A tryptophan on a strand of the target, flanked by a tyrosine and ringed by loops rich in charged residues, was the landmark of this site. The target was the farnesoic acid O-methyl transferase domain-containing protein of Hermetia illucens, possibly just one domain of it, and the binder was a 74-residue minibinder.

Target sequence: MFFTRVVRPIMLVVLLSGSGQSVYNQNPVPFSKLATCQEFTLNAERCMHFFPIESVKNYKTKENKIHLKFYVMAARDANIVLSSGYGENDARYTAVIGGVENTYSWISNRQDTIVGQDSRLPNILSPLYPTPIVVLQKTSGQLHISIPSQAEPLLMADAPDLTEVKLFCLYSWRTDSRWFFNCTEVEDSLLVIDGGCSENAGRCQAYVNFEP

Starting binder: VTEEDVEEAFDEFIEAFKAFLKVPEDDEEEKEKIQKILKKLFKKHEKLYDQNPTDETYRMYKYIKKLLEYALRQ

A model of the two together, with the target as the first chain:
Amino acid sequence: MFFTRVVRPIMLVVLLSGSGQSVYNQNPVPFSKLATCQEFTLNAERCMHFFPIESVKNYKTKENKIHLKFYVMAARDANIVLSSGYGENDARYTAVIGGVENTYSWISNRQDTIVGQDSRLPNILSPLYPTPIVVLQKTSGQLHISIPSQAEPLLMADAPDLTEVKLFCLYSWRTDSRWFFNCTEVEDSLLVIDGGCSENAGRCQAYVNFEP
Amino acid sequence: VTEEDVEEAFDEFIEAFKAFLKVPEDDEEEKEKIQKILKKLFKKHEKLYDQNPTDETYRMYKYIKKLLEYALRQ
């Protein structure tokens, strides 16, 4: 008999399209986009300097009182710290992306306690390709760390004591890191190509203009 | 005790923690088994760290202490 509809690969293709072939959303960000960004390069294994939150573009809305966009190139342990001040009583949260040798990610509070939803997604970071990272704080106070290619946040944590983010810090552990932020917002999404495009920036043009 | 000795113990903990992350959430027996291993490896590292406390070994200590406390809550 011929009931092949039930198990047809449409479900499998959708899963593969959503997870396995988002390479361009995870890895191949055009380097011309990165040239528009402010770059911060470091070889420090702890927070050396807190920056005022005003030094990074905050795409805040009524729903998100903090909305930051970063790219990071590092082999492991990319750290983003958010703080309400310099004092020991001020709130502090650290997101560690690619911890445990690029296999495990978490958010910890000032007491060094891992809080909220962690992630066991491996190989988030690369020293060769930038990883896009979005940091949100909802108006409720909840923190989200997202990779734009993923539908769900990578990390989530309640942060009730982080009433106002005044400072941020970037660092990495056991690796050099390059951080990019304040980039010009361009529509490189029109150049995002389902994996397999081996041509120059003109993939769509190549398919249209190429003779067989 | 050298920093290399402390780092070897740290690496043993990290490998065990990676194994902990792979345990299915409903396998309580294996989870408890690895939790005991993590405690033992942490104590080994802590003893070595106490004998060579540097800025680097302190950061290793804080790192795995945080992971141990997480693992024990699971």
């Amino acid at each position: 008999m011929f009931f092949t509809r039930v198990v047809r690969p449409i479900m499998l293709v959708v899963l593969l399209s959503g997870s396995g072939q988002s390479v361009y959303n995870q890895n191949p960000v055009p380097f011309s986009k990165l040239a528009t960004c402010q770059e911060f390069t470091l070889n420090a294994e702890r927070c050396m300097h807190f920056f005022p939150i005003e030094s990074v573009k905050n795409y805040k809305t009524k729903e998100n009182k903090i909305h930051l966009k970063f790219y990071v190139m590092a082999a492991r342990d990319a750290n983003i710290v958010l703080s309400s001040g310099y004092g020991e009583n001020d709130a502090r949260y650290t997101a560690v992306i690619g911890g445990v040798e690029n296999t495990y990610s978490w958010i910890s509070n000032r007491q060094d306690t891992i809080v909220g939803q962690d992630s066991r997604l491996p190989n988030i970071l690369s020293p060769l390709y930038p990883t896009p990272i979005v940091v949100l704080q909802k108006t409720s106070g909840q923190l989200h760390i997202s990779i734009p290619s993923q539908a769900e946040p990578l990390l989530m944590a309640d942060a009730p004591d982080l009433t106002e983010v005044k400072l941020f810090c970037l660092y990495s552990w056991r690796t050099d890191s390059r951080w990019f932020f304040n980039c010009t917002e361009v529509e490189d999404s029109l150049l995002v190509i389902d994996g397999g495009c081996s041509e120059n920036a003109g993939r769509c043009q190549a398919y249209v203009n190429f003779e067989p | 005790v050298t920093e290399e000795d402390v780092e070897e113990a740290f690496d043993e903990f990290i490998e065990a923690f990676k194994a902990f992350l792979k345990v299915p959430e409903d396998d309580e027996e294996e989870k408890e088994k690895i939790q005991k291993i993590l405690k033992k490896l942490f104590k080994k590292h802590e003893k070595l760290y106490d004998q060579n406390p540097t800025d680097e070994t302190y950061r290793m200590y804080k790192y795995i202490k945080k992971l141990l406390e997480y693992a024990l809550r699971q």

Every structure and binding outcome here was computed, and none was measured.

That tryptophan, the target's W106, met Y63, K66 and L67 on the binder's third helix. The binder's first helix ran past target V100, E101 and Y104. Each candidate was made from the working design, the best so far, and compared with it.

F17M left predicted binding about the same and was not kept. The phenylalanine on the first helix had touched target V100 and Y104, while methionine reached only V100. Binder I14 and L21 picked up contacts nearby, perhaps making up for the missing ring.

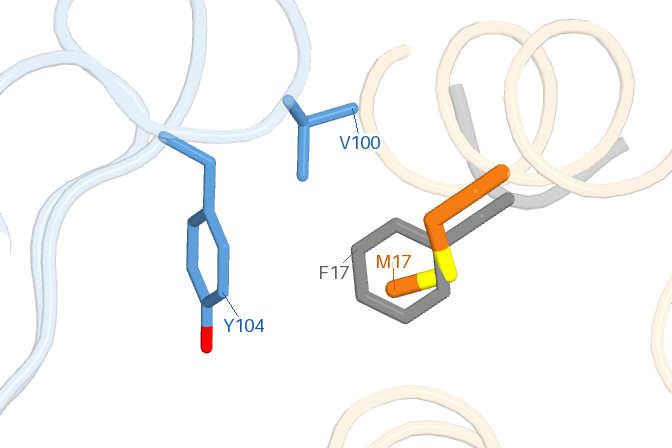
F17M beside target V100 and Y104, with the old side chain gray, the new one orange and target residues blue. Here and below, any dashes link polar atoms that lie close in one sampled model; the text goes by what most predictions agree on, which may be fewer bonds.

Y70I brought a predicted loss. Isoleucine kept the third helix in contact with target Y104 and I114 but could not replace the tyrosine's hydrogen bond to D118, which suggested that a polar group was useful here.

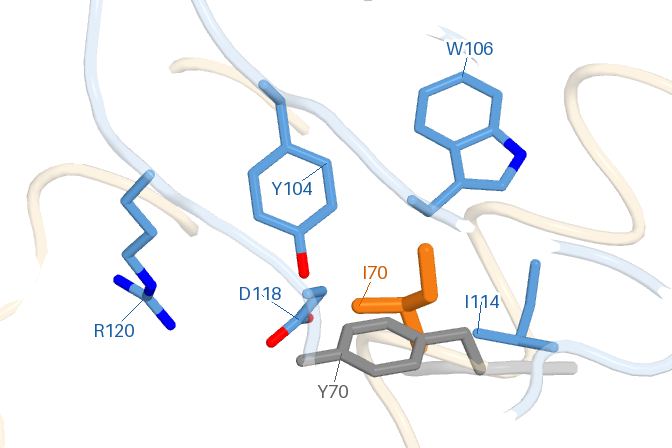
Y70I with target Y104, W106, I114, D118 and R120.

With A19E, the prediction hardly moved. Neither side chain made steady contact with the target. The salt bridge from binder R59 to target E45 disappeared, as in both earlier candidates, apparently at little cost.

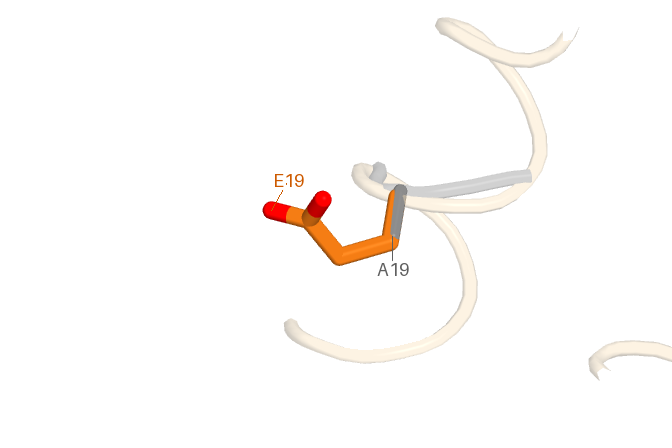
A19E, with no target residue close enough to draw.

L67D caused a large predicted loss, and the binder could no longer be placed reliably. Leucine had nestled against target V100, Y104 and W106. Burying a carboxylate among those side chains would probably mean stripping away its water with little in return.

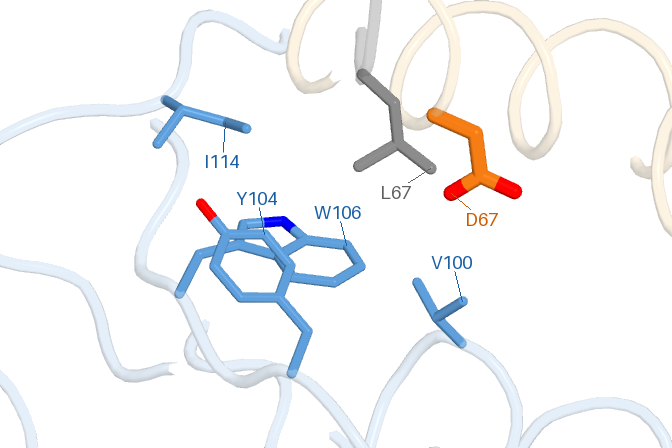
L67D with target V100, Y104, W106 and I114.

For L21K, the result was a large predicted loss. Lysine still touched target Y104, kept the backbone hydrogen bond to R120 and added hydrogen bonds to T103. However, it gave up leucine's side-chain packing against R120, and a positive charge near that arginine may have been unwelcome.

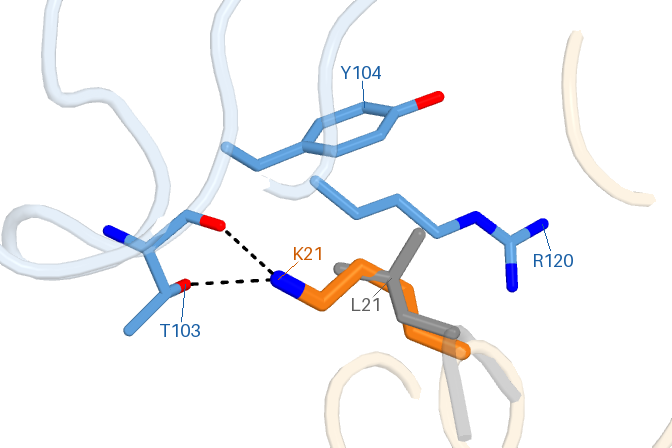
L21K with target T103, Y104 and R120.

I14H+K18M+R73G produced a large predicted loss, with no trustworthy model of the complex. Binder K18 had formed a salt bridge with target E101, R73 had hydrogen-bonded to the backbone of target I114, and I14 had grazed V100 and E101. The new side chains could supply neither bond in the same way, but no single mutation could be blamed.

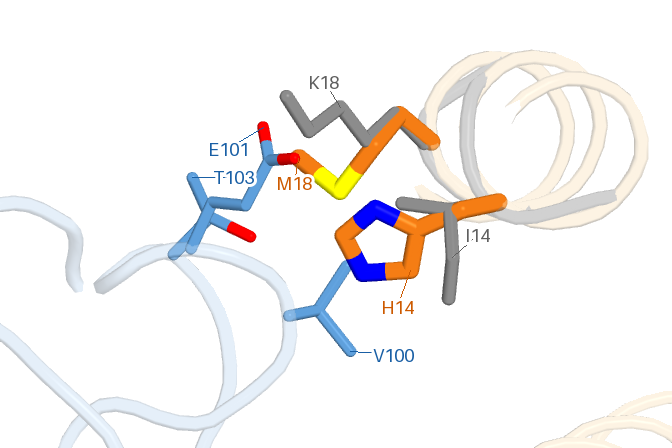
K18M and I14H, overlaid on the earlier pose, with target V100, E101 and T103.

K62R gave a predicted gain and became the working design. Lysine on the third helix had only brushed target D112, whereas arginine formed a salt bridge with it. The longer reach and broad guanidinium group probably made the carboxylate easier to engage.

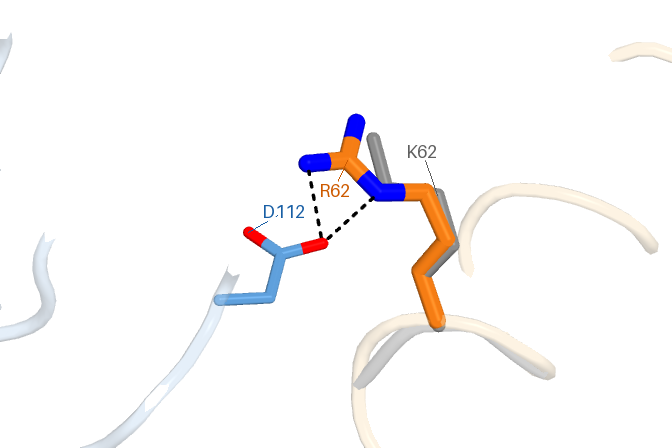
K62R with target D112.

K18W+V23A+L67M led to a large predicted loss. Tryptophan exchanged the salt bridge with target E101 for a hydrogen bond to T103, and alanine lost a faint contact with R120. Methionine held on to W106 but not V100 or Y104. Both charge pairing and hydrophobic packing had thinned, and either could have mattered.

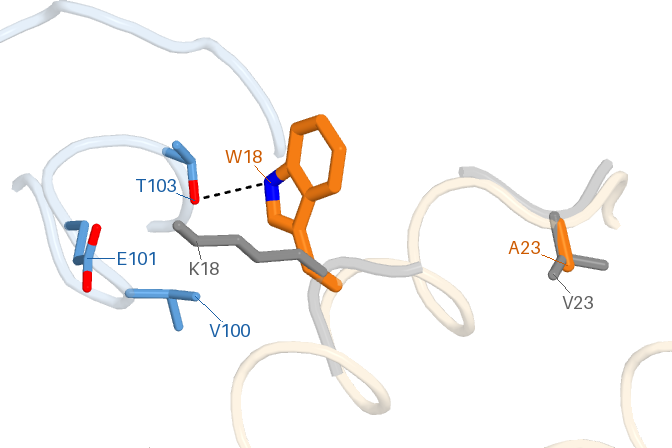
K18W and V23A with target V100, E101 and T103.

F17M+K66M+Y70H yielded a predicted gain, and all three were carried forward. M66 lay against target W106, D112 and I114 as lysine had, without the salt bridge, although binder R62 still paired with D112. H70 kept a hydrogen bond to target D118, lost one to R120 and made one to Y104. M17 again touched only V100. Since F17M alone had been neutral earlier, the third-helix mutations were the likelier cause, but neither was isolated.

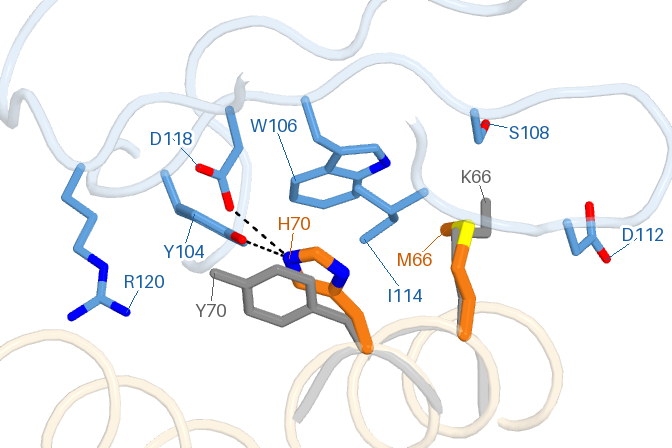
K66M and Y70H with target Y104, W106, S108, D112, I114, D118 and R120.

After D11K+F20D+R59K came a large predicted loss and no dependable binding pose. Binder D11 and F20 had scarcely reached target R174 and R120, and R59 had sat near the like-charged target R46. Such slim contacts did not explain the outcome, though replacing phenylalanine with aspartate might have disturbed the binder's own fold.

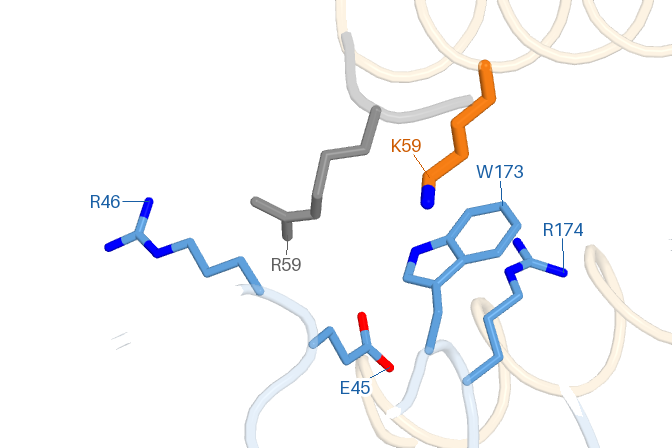
R59K, overlaid on the earlier pose, with target E45, R46, W173 and R174.

L21V registered neither a predicted gain nor a loss, so leucine stayed. Valine no longer reached target V100 but preserved the contacts with Y104 and R120, and binder M17 now touched Y104 too. A smaller hydrophobic side chain seemed sufficient.

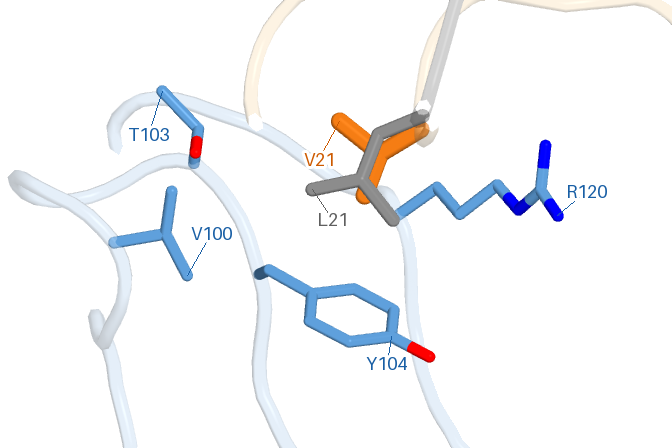
L21V with target V100, T103, Y104 and R120.

E7Y+V23W+Y63F resulted in a large predicted loss, leaving the binder's position uncertain. Binder Y63 had rested against target W106 and W173 while hydrogen-bonding to D77 and the backbone of V100, bonds that phenylalanine cannot make. E7Y also removed the acid that paired with target R174, and V23W put bulk into a loop bonded to R120. Their separate effects remained unknown.

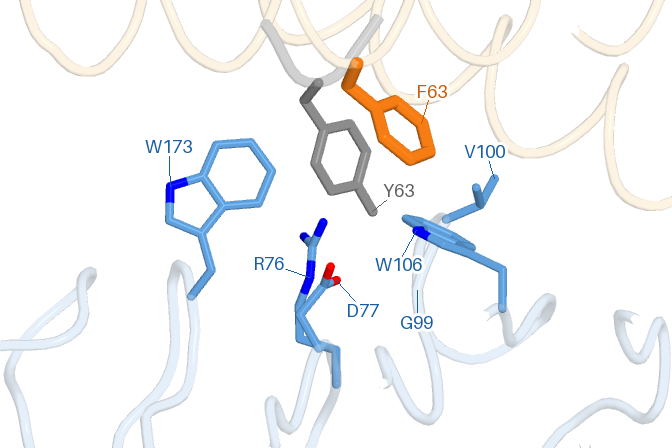
Y63F, overlaid on the earlier pose, with target R76, D77, G99, V100, W106 and W173.

L21I made no real predicted difference and was set aside. Like valine, isoleucine lost target V100 and kept Y104 and R120, backbone hydrogen bond included. Hydrophobic character appeared to matter more here than exact shape.

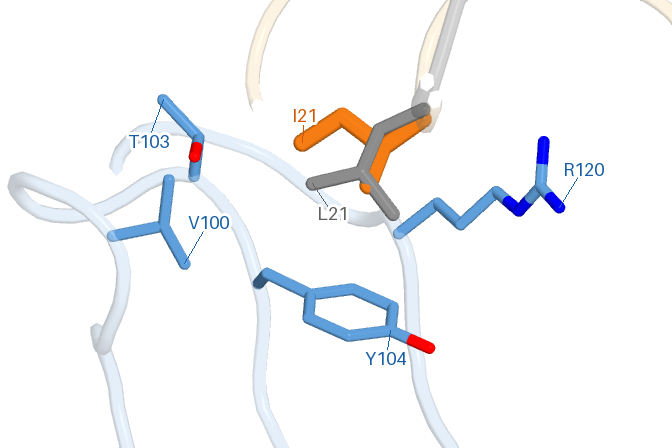
L21I with target V100, T103, Y104 and R120.

E3F+R59E+R62K came out level in predicted binding and was not adopted. Binder position 3 stayed clear of the target. Glutamate at 59 ended the like-charge pairing with target R46, while lysine at 62 lost the salt bridge to D112. A benefit and a cost may have cancelled.

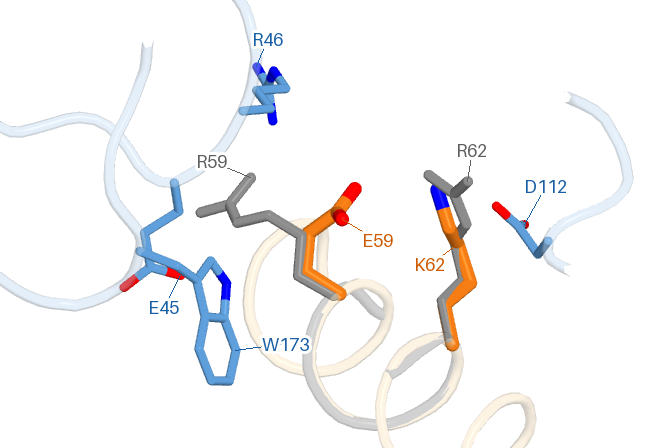
R59E and R62K with target E45, R46, D112 and W173.

L21M+R59F+H70Y showed a predicted loss. M21 let go of target V100, a change tolerated with valine and isoleucine, and F59 gained contact with W173. Tyrosine at 70 still bonded to target D118 but lacked histidine's hydrogen bond to Y104, one possible source of the loss.

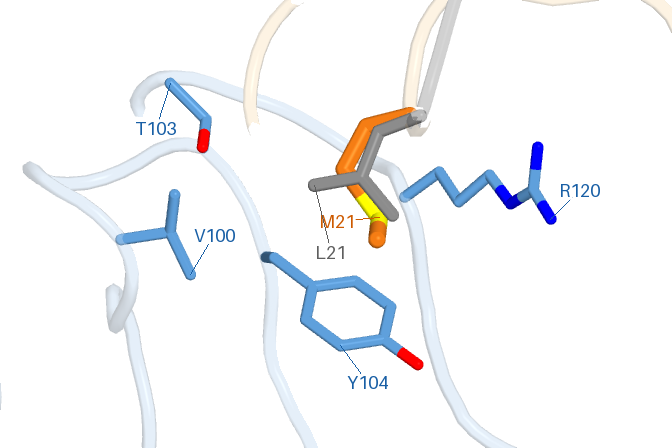
L21M with target V100, T103, Y104 and R120.

With E7K+F20R+E56F, the predicted loss was large and no convincing complex emerged. Binder E7 and E56 had both formed salt bridges with target R174. The mutations removed both acids and put positive charges near R174 and R120, so repulsion was plausible, as was damage to the fold from losing F20.

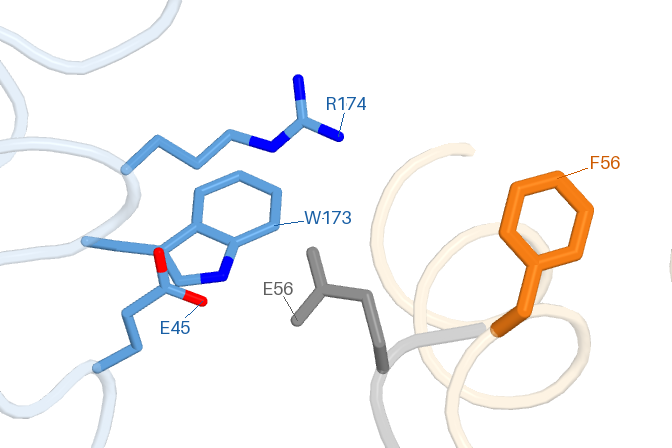
E56F, overlaid on the earlier pose, with target E45, W173 and R174.

E15Q+V23L+L67F ended in a predicted loss. Q15 relieved a like-charge pairing with target E101, and F67 added I114 to leucine's contacts. However, L23 lost the backbone hydrogen bond to target R120, and binder M17 slipped off V100. The larger ring may have crowded the patch, though it was not tested alone.

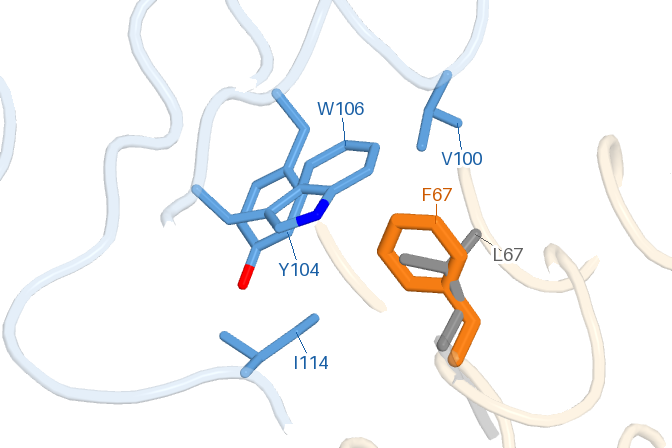
L67F with target V100, Y104, W106 and I114.

The prediction for E56K+R62K+H70Y was a loss. K56 gave up the salt bridge to target R174, and binder V23 lost its backbone bond to R120. This time K62 kept the bridge to D112, and Y70 hydrogen-bonded to Y104, D118 and R120, which made the missing acid at 56 a reasonable suspect.

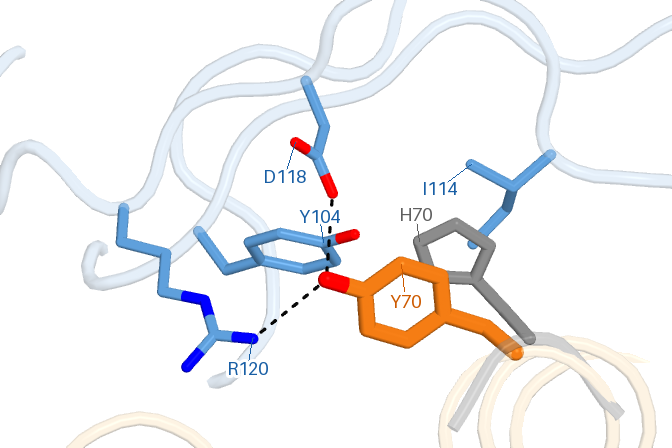
H70Y with target Y104, I114, D118 and R120.

The best design overall carried F17M+K62R+K66M+Y70H. It showed a large predicted gain over the start, and its interface was modelled with confidence.

Final binder: VTEEDVEEAFDEFIEAMKAFLKVPEDDEEEKEKIQKILKKLFKKHEKLYDQNPTDETYRMYRYIKMLLEHALRQ

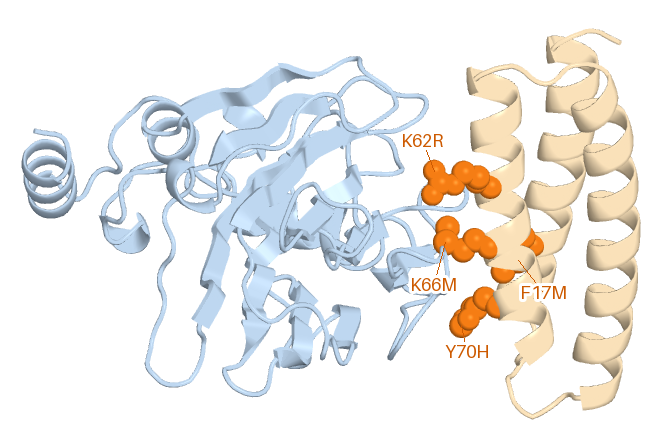
The final complex, with the target pale blue, the binder pale orange and the side chains that differ from the start as orange spheres.

The predictions favored a hydrophobic center against target V100, Y104 and W106, with leucine at binder position 67 and leucine, valine or isoleucine at 21. Phenylalanine and methionine both served at 17. Around that center, they favored arginine at 62 for target D112 and a hydrogen-bonding ring at 70 for D118, with histidine there and methionine at 66 in the best combination.

The evidence for keeping binder Y63 against target D77, W106 and W173, K18 beside E101, and E7 and E56 around R174 was less direct, because these changed only in groups. The clearest things to avoid were aspartate at 67, lysine at 21 and a purely aliphatic side chain such as isoleucine at 70. Charged replacements for binder F20 also appeared only in candidates with large predicted losses. Overall, the predictions favored keeping charge off the hydrophobic patch and pairing it with opposite charges on the target's surrounding loops.